# Fitting a nanobody to the helical face of a RelE/ParE family toxin

A site that mixes hydrocarbon with charge poses a double problem: a binder has to cover the nonpolar side chains while leaving nearby polar groups either paired or in water. The target here, a type II toxin-antitoxin system RelE/ParE family toxin from Longimicrobium sp., presented such a surface across its helices and an adjoining strand.

Target sequence: MAHRLIWSTRATADLQRIAQYIKRDSAATAEIVLTKVTGLVRRLQRFPLSGRIVPEWEQVAYREIIVYDYRIIYKVGLDTASIITIMHARRRFPKRPPRVRFPS

Starting nanobody (VHH, 123 residues): QVKLEESGGGSVQAGGSLRLSCAASGHNFVMIRNGWFRQVPGKEREGVARINTFDGSTWYADSVRDRFTISQDNAKNTVYLQMNSLKLEDTAIYYCTLRYLSLGDEPRFETVWGQGTQVTVSS

Backbone model:
């Protein structure tokens, strides 16, 4: 049974902002960028452990996948993959996982 | 579902100005492109102005170029149409439209339309 994919409000906002920056660098249309990013994220439903464990944090439930120069941070639950935030790979990583809201 | 709420329509004398607003509300979506269409009863709906949410590029119908300006406030999920130097032929029902990505288990691109707001220009 596939994991459910849940997007935090922070990750949704991050995705919109990142599509703006990626489009300027790659000349790709926003829909192409969004399709690539969401396509990679959707694979986590079948392969929730495919991202590497976030090396900066102790909690092993937090994992990441890389798209362009961005880290997509997600948390693996029992039957969910929760997209927490998306941040630039060169950005200083916070010492602890950020608290985020999910729409309900 | 994303919903659009239009405001700012009404009556104005020729040569006057109006500003239309369109606010998007909903959960778990990414805006791609906002636009305005208008329809005179008995005629086909026509495009008026469009803005790309990501790069801010715009398009305008020739009939409104240099008189209308589309802009966005992404923090408020709102797009505006500033209509200056209004003419009688600008009288129409104005519709906001949004192309967006709905997130979740099955992300998909969708288009939604507002209910329409009447703009009436009189001499």
């Amino acid at each position: 049974m596939a994991h459910r994919l849940i997007w935090s409000t922070r990750a949704t906002a991050d995705l919109q902002r990142i599509a703006q920056y990626i489009k300027r660098d790659s000349a790709a249309t926003a829909e192409i960028v969004l399709t690539k990013v969401t396509g990679l994220v959707r694979r986590l439903q079948r392969f929730p452990l495919s991202g590497r464990i976030v090396p900066e944090w102790e909690q092993v439930a937090y994992r990441e996948i890389i798209v362009y120069d961005y880290r997509i941070i997600y948390k693996v639950g029992l039957d969910t993959a929760s997209i927490i935030t998306i941040m630039h790979a060169r950005r200083r990583f916070p010492k602890r996982p950020p608290r985020v809201r999910f729409p309900s | 579902q994303v919903k659009l709420e239009e405001s700012g329509g009404g009556s104005v004398q020729a040569g006057g100005s109006l500003r239309l607003s369109c606010a998007a509300s909903g959960h778990n979506f990414v805006m791609i492109r906002n636009g305005w269409f208008r329809q005179v009863p008995g005629k086909e709906r026509e495009g008026v102005a469009r803005i790309n949410t990501f790069d801010g590029s715009t398009w305008y119908a020739d009939s409104v170029r240099d008189r209308f300006t589309i802009s966005q406030d992404n923090a408020k999920n709102t797009v505006y149409l500033q209509m200056n130097s209004l003419k009688l032929e600008d009288t129409a029902i104005y519709y906001c439209t949004l192309r967006y990505l709905s997130l979740g288990d099955e992300p998909r691109f969708e288009t939604v339309w507002g209910q329409g707001t009447q703009v009436t220009v009189s001499s």

Numbering runs sequentially along each chain, not by an antibody scheme. All structures and binding effects were computed, and none was measured.

## 1. V30I/I32V/L103F

V30I/I32V/L103F, compared with the starting design, was predicted to preserve affinity. In CDR1, Ile30 reached target Thr12 in addition to valine's partners, while the shorter Val32 lost target Leu34. In CDR3, Phe103 covered target Trp7, Thr12 and Leu15 as leucine had, suggesting that this patch could accept a ring. The starting design remained the parent sequence.

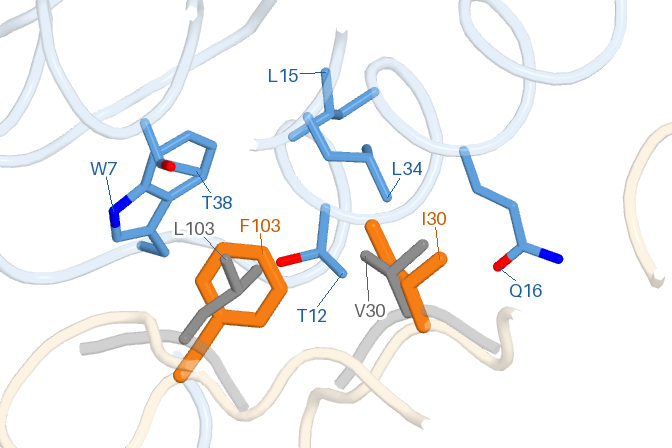
V30I and L103F near target Trp7, Thr12, Leu15 and Leu34, with old side chains gray, new ones orange and target residues blue. Dashes in these pictures mark polar contacts in a single prediction; only those that persist from model to model count as bonds in the text.

## 2. N28G/V30I/F109P

As a result of N28G/V30I/F109P, predicted affinity decreased. Binder Phe109 had rested against target Glu31 and Leu34, whereas proline made no lasting contact. Binder Ile30 traded target Leu34 for Thr12, and Gly28 only grazed the toxin. Uncovering the hydrophobic Leu34 may have been costly, and the mutant was dropped.

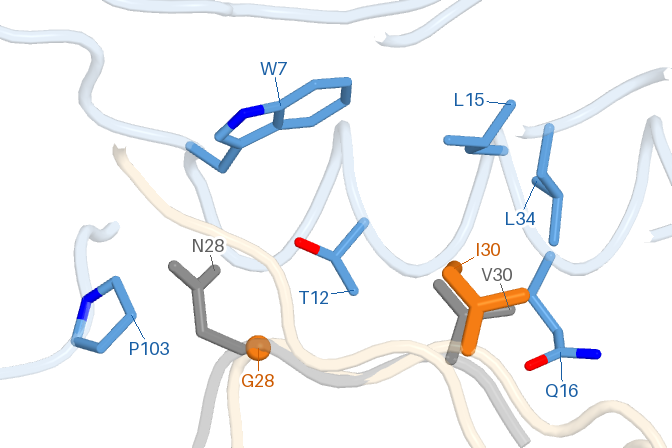
V30I and N28G beside target Trp7, Thr12, Gln16 and Leu34.

## 3. M31V/L101I/L103Q

On the prediction, M31V/L101I/L103Q was a large loss for binding. In the parent sequence, Leu101 met target Leu34, and Leu103 covered target Trp7, Thr12 and Leu15. The mutant could not be placed reliably, so its contacts were unknown. A polar amide at binder position 103 would plausibly suit that largely nonpolar patch poorly.

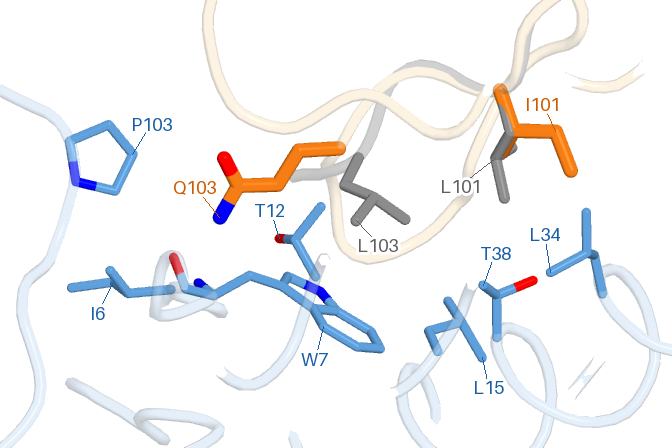
L103Q and L101I laid onto the parent pose, near target Trp7, Leu15 and Leu34.

## 4. I32L/R33Y/L103I

Consider I32L/R33Y/L103I, which worsened modelled binding. Binder Leu32 kept isoleucine's contacts, but Tyr33 offered nothing in place of arginine's salt bridge to target Glu31. Binder Ile103 retained target Trp7 while losing Thr12 and Leu15, perhaps because isoleucine branches closer to the backbone than leucine. Either loss could have contributed.

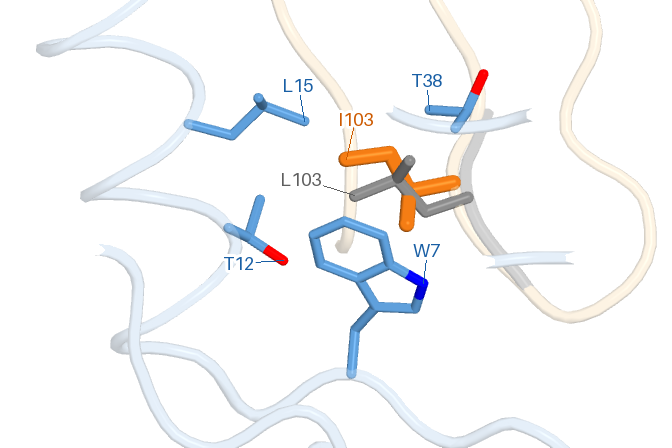
L103I with target Trp7, Thr12, Leu15 and Thr38.

## 5. N52G/D55L/F109Y

N52G/D55L/F109Y was predicted to reduce affinity relative to the parent sequence. Binder Leu55 still touched target Lys23 but could not pair with its charge as aspartate had. Binder Tyr109 hydrogen-bonded to target Thr35 and the Glu31 backbone, while binder Arg99 lost its salt bridge to Glu31. The new hydrogen bonds apparently did not offset the other changes.

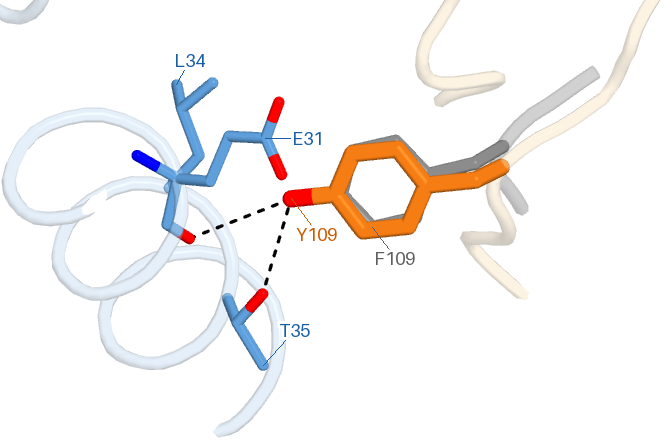
F109Y beside target Glu31, Leu34 and Thr35.

## 6. L101I/D105Y/F109N

With L101I/D105Y/F109N, computed affinity fell sharply, and no dependable complex emerged. Binder Asp105 had hydrogen-bonded to the target's Leu5 backbone and to Gln45, an arrangement that a bulky tyrosine would struggle to copy. The other mutations altered side chains that had covered target Leu34, so the cause could not be isolated.

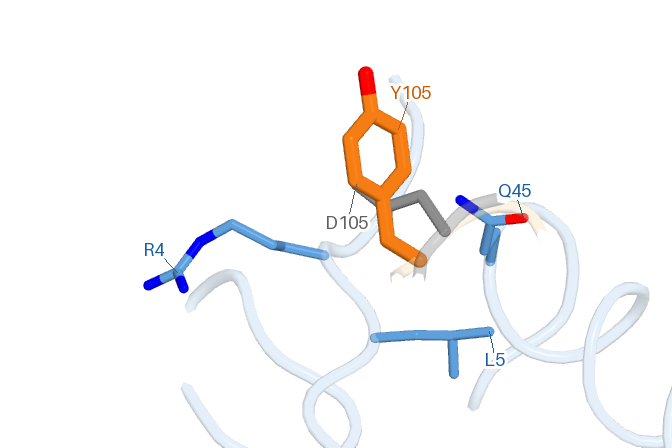
D105Y with target Arg4, Leu5 and Gln45.

## 7. M31S/F54L/E106D

As I read the prediction, M31S/F54L/E106D was a gain for binding. Binder Ser31 formed a backbone hydrogen bond to target Gln16, which methionine had only brushed. In CDR2, Leu54 kept target Ala19 but gave up phenylalanine's contacts with Gln20, Ala30 and Leu34. Binder Asp106 preserved the salt bridge to target Arg42.

The shorter acid may have drawn CDR3 closer, since binder Leu101, Gly104 and Asp105 gained contacts with target Thr38, Trp7 and Arg4, respectively. No mutation could be credited alone, and all three entered the parent sequence.

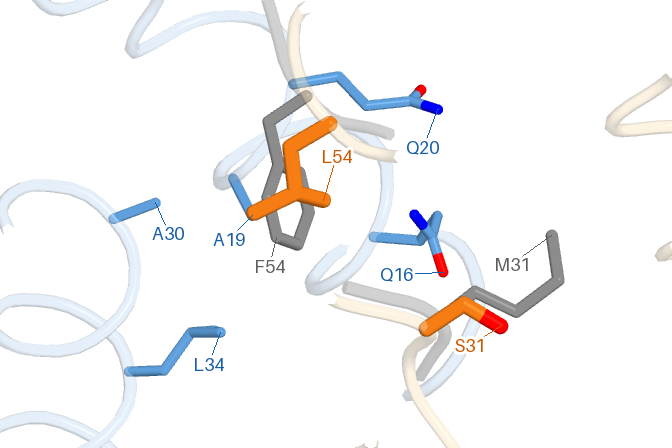
F54L and M31S near target Gln16, Ala19, Gln20 and Leu34.

## 8. I32S/L101F/F109Y

Take I32S/L101F/F109Y, which greatly weakened predicted binding. The replaced binder residues had together covered target Glu31, Leu34, Thr35 and Thr38. Serine removed hydrocarbon, and a ring at position 101 may have crowded the helix, but the mutant's placement was too uncertain to check either idea.

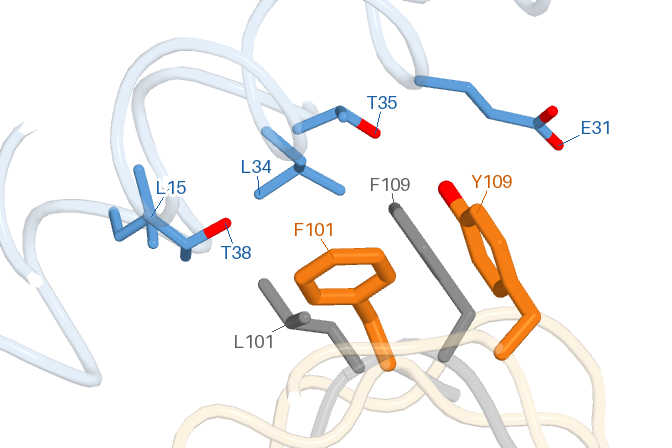
L101F and F109Y facing target Glu31, Leu34, Thr35 and Thr38.

## 9. F29Y/S31H/F109W

F29Y/S31H/F109W was expected to leave affinity about level with the parent sequence, which was retained. Binder Trp109 lay against target Glu31 and Leu34 and hydrogen-bonded to Thr35. Binder His31 kept the backbone bond to target Gln16 and added packing, while Tyr29 stayed peripheral. Loss of the salt bridge from binder Arg99 to target Glu31 may have balanced these additions.

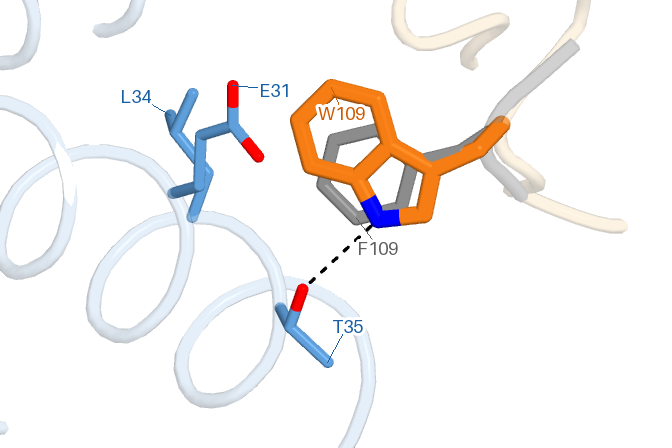
F109W with target Glu31, Leu34 and Thr35.

## 10. N28T/L54F/F109V

As a result of N28T/L54F/F109V, predicted affinity dropped steeply, leaving no trustworthy bound structure. Binder Phe54 had been accommodated in the starting design, which shifted suspicion toward the other mutations. Binder Asn28 had touched target Pro103, and Val109 was probably too short to span target Glu31, Leu34 and Thr35 as phenylalanine had.

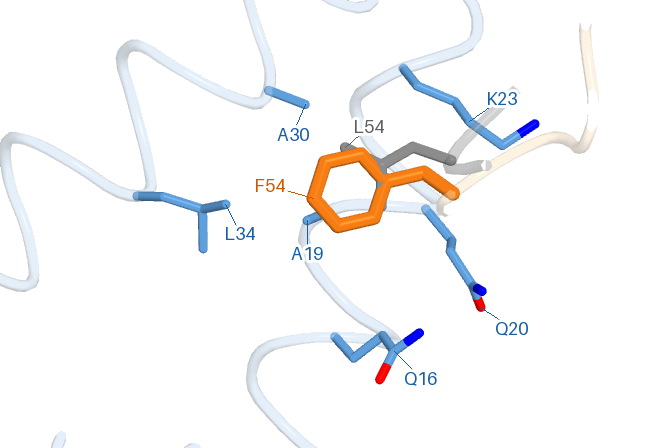
L54F among target Ala19, Gln20, Lys23 and Ala30.

## 11. F29Y/S102R/F109Y

By the computation, F29Y/S102R/F109Y was a gain for binding, and it became the parent sequence. The contacts did not explain why. Binder Tyr29 remained marginal, Arg102 found no steady partner, and Tyr109 only skimmed the residues that phenylalanine had covered. Binder Val30 regained target Leu34, but binder Ile32 and Arg99 lost target Glu31. F109Y had also appeared in mutants 5 and 8, so its accompanying mutations evidently mattered.

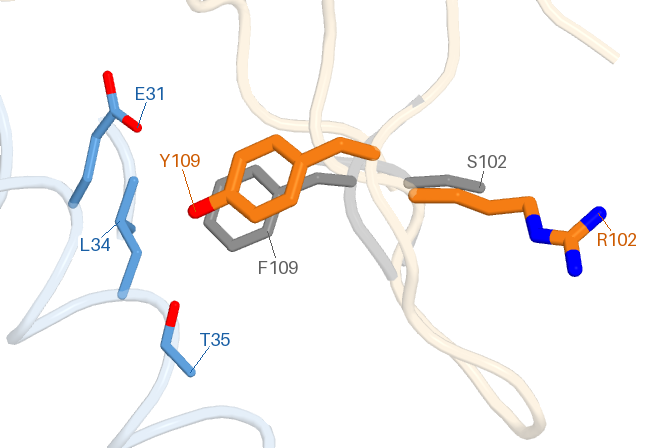
F109Y and S102R with target Glu31, Leu34 and Thr35.

## 12. S31L/L54F/Y109F

Consider S31L/L54F/Y109F, which weakened computed binding. The restored phenylalanines packed more closely, Phe54 against target Ala19 and Gln20 and Phe109 against target Glu31. Binder Leu31, however, lost the backbone hydrogen bond to target Gln16. A side chain can shift the main chain that carries it, and that bond may have been worth more than the added packing.

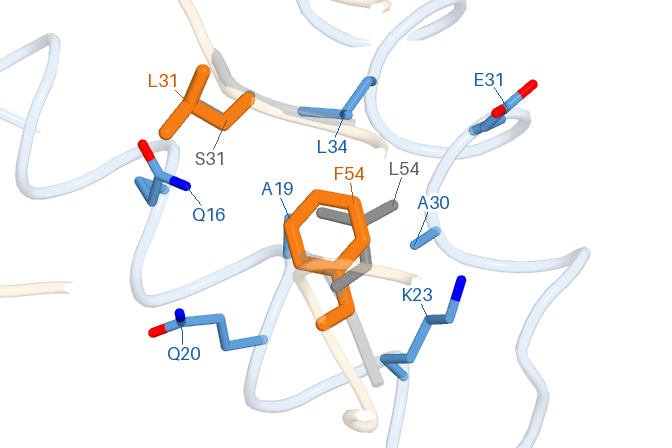
L54F and S31L near target Gln16, Ala19 and Gln20.

## 13. Y29Q/L103I/Y109S

Y29Q/L103I/Y109S, compared with the parent sequence, was predicted to reduce affinity severely. No reliable binding geometry was found. Isoleucine at binder position 103 had already withdrawn from target Thr12 and Leu15 in mutant 4, and removing the ring at position 109 may have loosened CDR3 further.

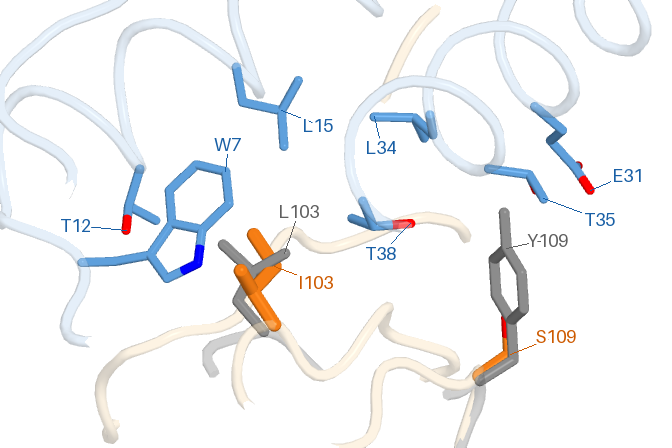
L103I and Y109S laid onto the parent pose, near target Trp7, Leu15, Glu31 and Thr35.

## 14. H27R/L103N/D106E

With H27R/L103N/D106E, modelled affinity decreased greatly, and the new contacts could not be assigned. Binder Glu106 had paired with target Arg42 in the starting design, so it seemed the mildest change. Likelier causes were a polar asparagine facing target Trp7 and Leu15, or the replacement of binder His27, which had leaned on target Pro103.

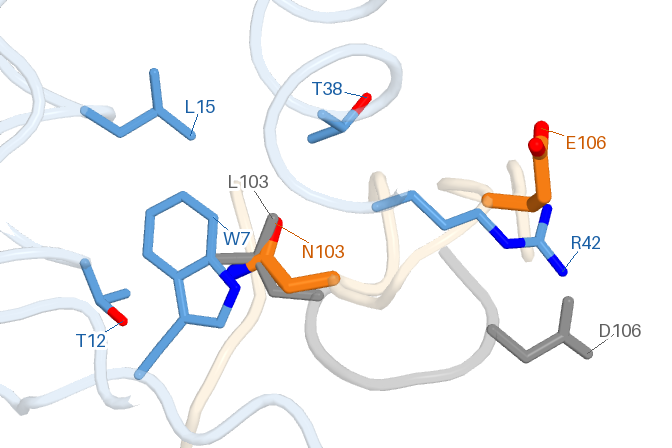
L103N and D106E laid onto the parent pose, with target Trp7, Leu15 and Arg42.

## 15. N28T/S31Q/G104W

The way I read it, N28T/S31Q/G104W was a large predicted loss. Binder Thr28 gained packing on target Trp7 and Pro103, and Gln31 kept the backbone bond to target Gln16. Binder Trp104 found no stable contact, however, and neighbouring Asp105 lost its hydrogen bonds to target Leu5 and Gln45. Glycine may have allowed a loop shape that presented the aspartate to those partners.

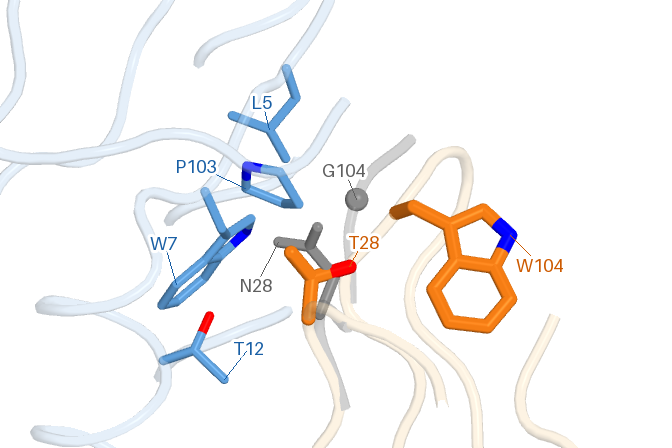
N28T and G104W beside target Leu5, Trp7, Thr12 and Pro103.

## 16. T53V/L54W/D105S

Take T53V/L54W/D105S, which worsened predicted binding. Binder Trp54 spread across target Ala19, Gln20, Lys23, Ala30, Glu31 and Leu34, and Ser105 still hydrogen-bonded to target Leu5 and Gln45. Yet binder Val53 lost threonine's backbone bond to target Gln20, Val30 left target Leu34, and Arg33 lost its salt bridge to target Glu31. The large indole may have won its contacts by displacing its neighbours.

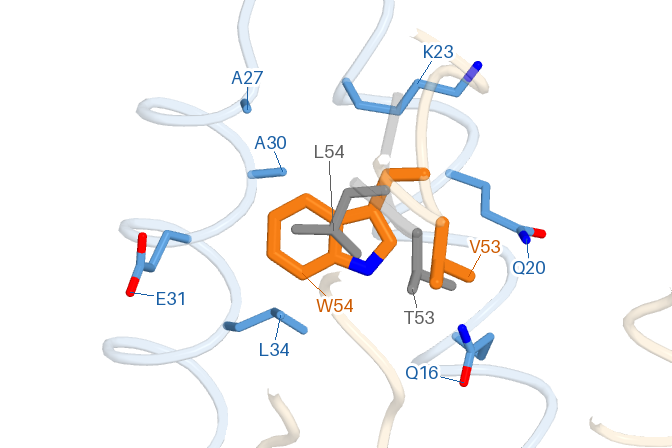
L54W and T53V among target Gln20, Lys23, Glu31 and Leu34.

## 17. S31R/L103Q/D105S

S31R/L103Q/D105S was predicted to bind far more weakly than the parent sequence, with no credible placement on the toxin. Serine at binder position 105 had kept its hydrogen bonds in mutant 16. Glutamine at 103 again put an amide opposite target Trp7 and Leu15, making it the likelier culprit, although binder Arg31 could have contributed.

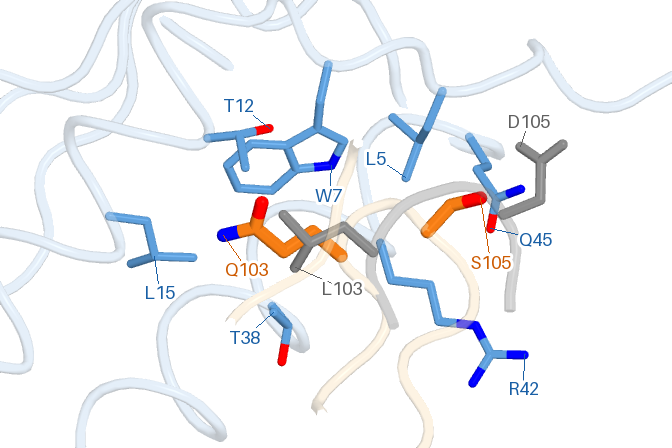
L103Q and D105S laid onto the parent pose, near target Leu5, Trp7, Leu15 and Gln45.

## 18. Y29F/L54M/D105Y

As a result of Y29F/L54M/D105Y, computed affinity fell heavily, and the bound arrangement was unresolved. Binder Tyr29 and Leu54 had made only glancing contacts, whereas Asp105 had bonded to the target's Leu5 backbone and Gln45. As in mutant 6, tyrosine was plausibly too large for that polar site.

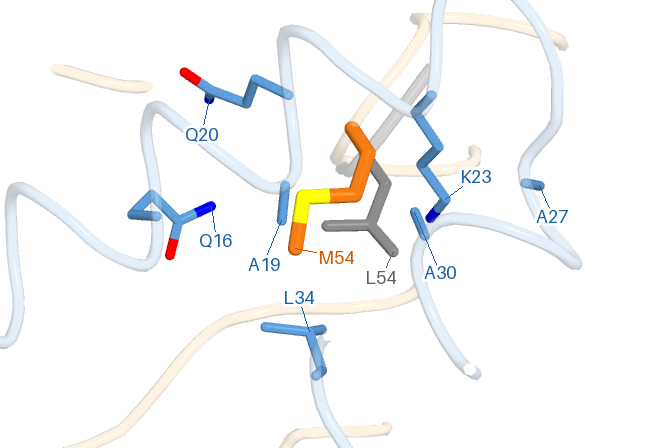
L54M near target Ala19, Gln20, Lys23 and Ala30.

## 19. N28M/S31H/N52S

In my reading, N28M/S31H/N52S was a predicted gain for binding, and it was carried forward. Binder Met28 settled against target Ile6, Trp7 and Pro103, a nonpolar patch that asparagine had scarcely reached. Binder His31 kept the backbone bond to target Gln16, Ser52 made no steady contact, and Arg33 lost its salt bridge to target Glu31. Methionine's flexible hydrophobic chain offered the simplest explanation, though it was not tested alone.

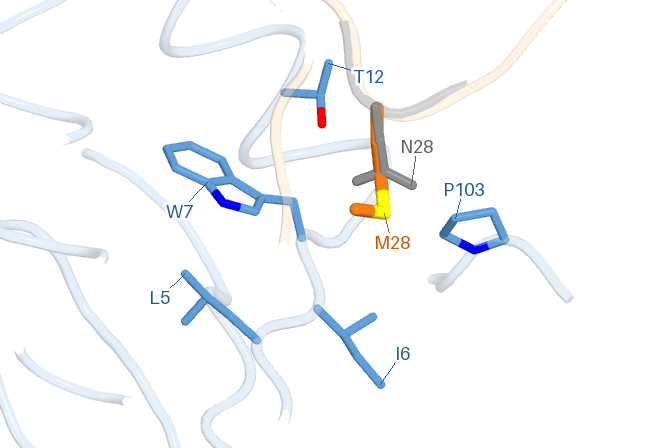
N28M beside target Ile6, Trp7 and Pro103.

## The final design

Mutant 19 was the best design overall, with a confidently modelled interface and far better predicted binding than the start. It carried N28M/F29Y/M31H/N52S/F54L/S102R/E106D/F109Y.

Final sequence: QVKLEESGGGSVQAGGSLRLSCAASGHMYVHIRNGWFRQVPGKEREGVARISTLDGSTWYADSVRDRFTISQDNAKNTVYLQMNSLKLEDTAIYYCTLRYLRLGDDPRYETVWGQGTQVTVSS

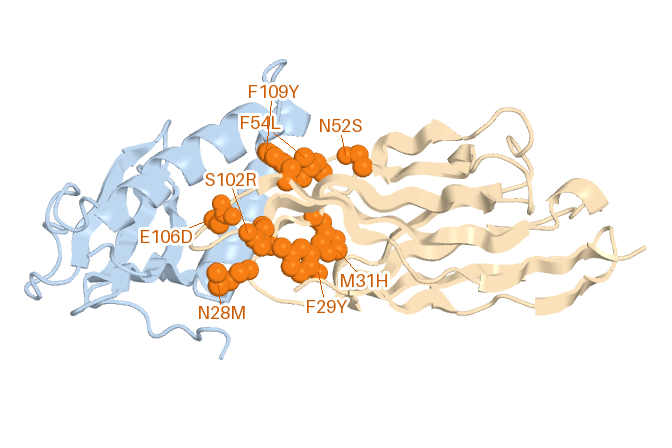
The final complex, with the target pale blue, the binder pale orange and side chains that differ from the start as orange spheres.

## What this target asked of a binder

Because mutations always came in groups, preferences at single positions remained inferences. The predictions favored a hydrophobic centre, with binder Leu103 on target Trp7, Thr12 and Leu15, and binder Leu101 and Val30 on target Leu34. Phenylalanine appeared tolerable at 103, and binder Met28 extended the nonpolar coverage to target Ile6 and Pro103.

Around that centre, they favored small polar contacts: binder Asp105 at the target's Leu5 backbone and Gln45, binder Asp106 against target Arg42, and backbone bonds from binder positions 31 and 53 to target Gln16 and Gln20. Position 109 appeared to need an aromatic ring, and the final tyrosine hydrogen-bonded to target Thr35 and the Glu31 backbone. Leucine sufficed at 54, and the starting salt bridges to target Glu31 and Lys23 were absent from the final model.

The predictions disfavored mutants carrying amides or isoleucine at binder position 103, isoleucine or phenylalanine at 101, nonaromatic residues at 109, or bulky rings at 104 and 105. Replacing Leu54 with a longer or larger side chain never accompanied a gain, even when it covered more of the toxin.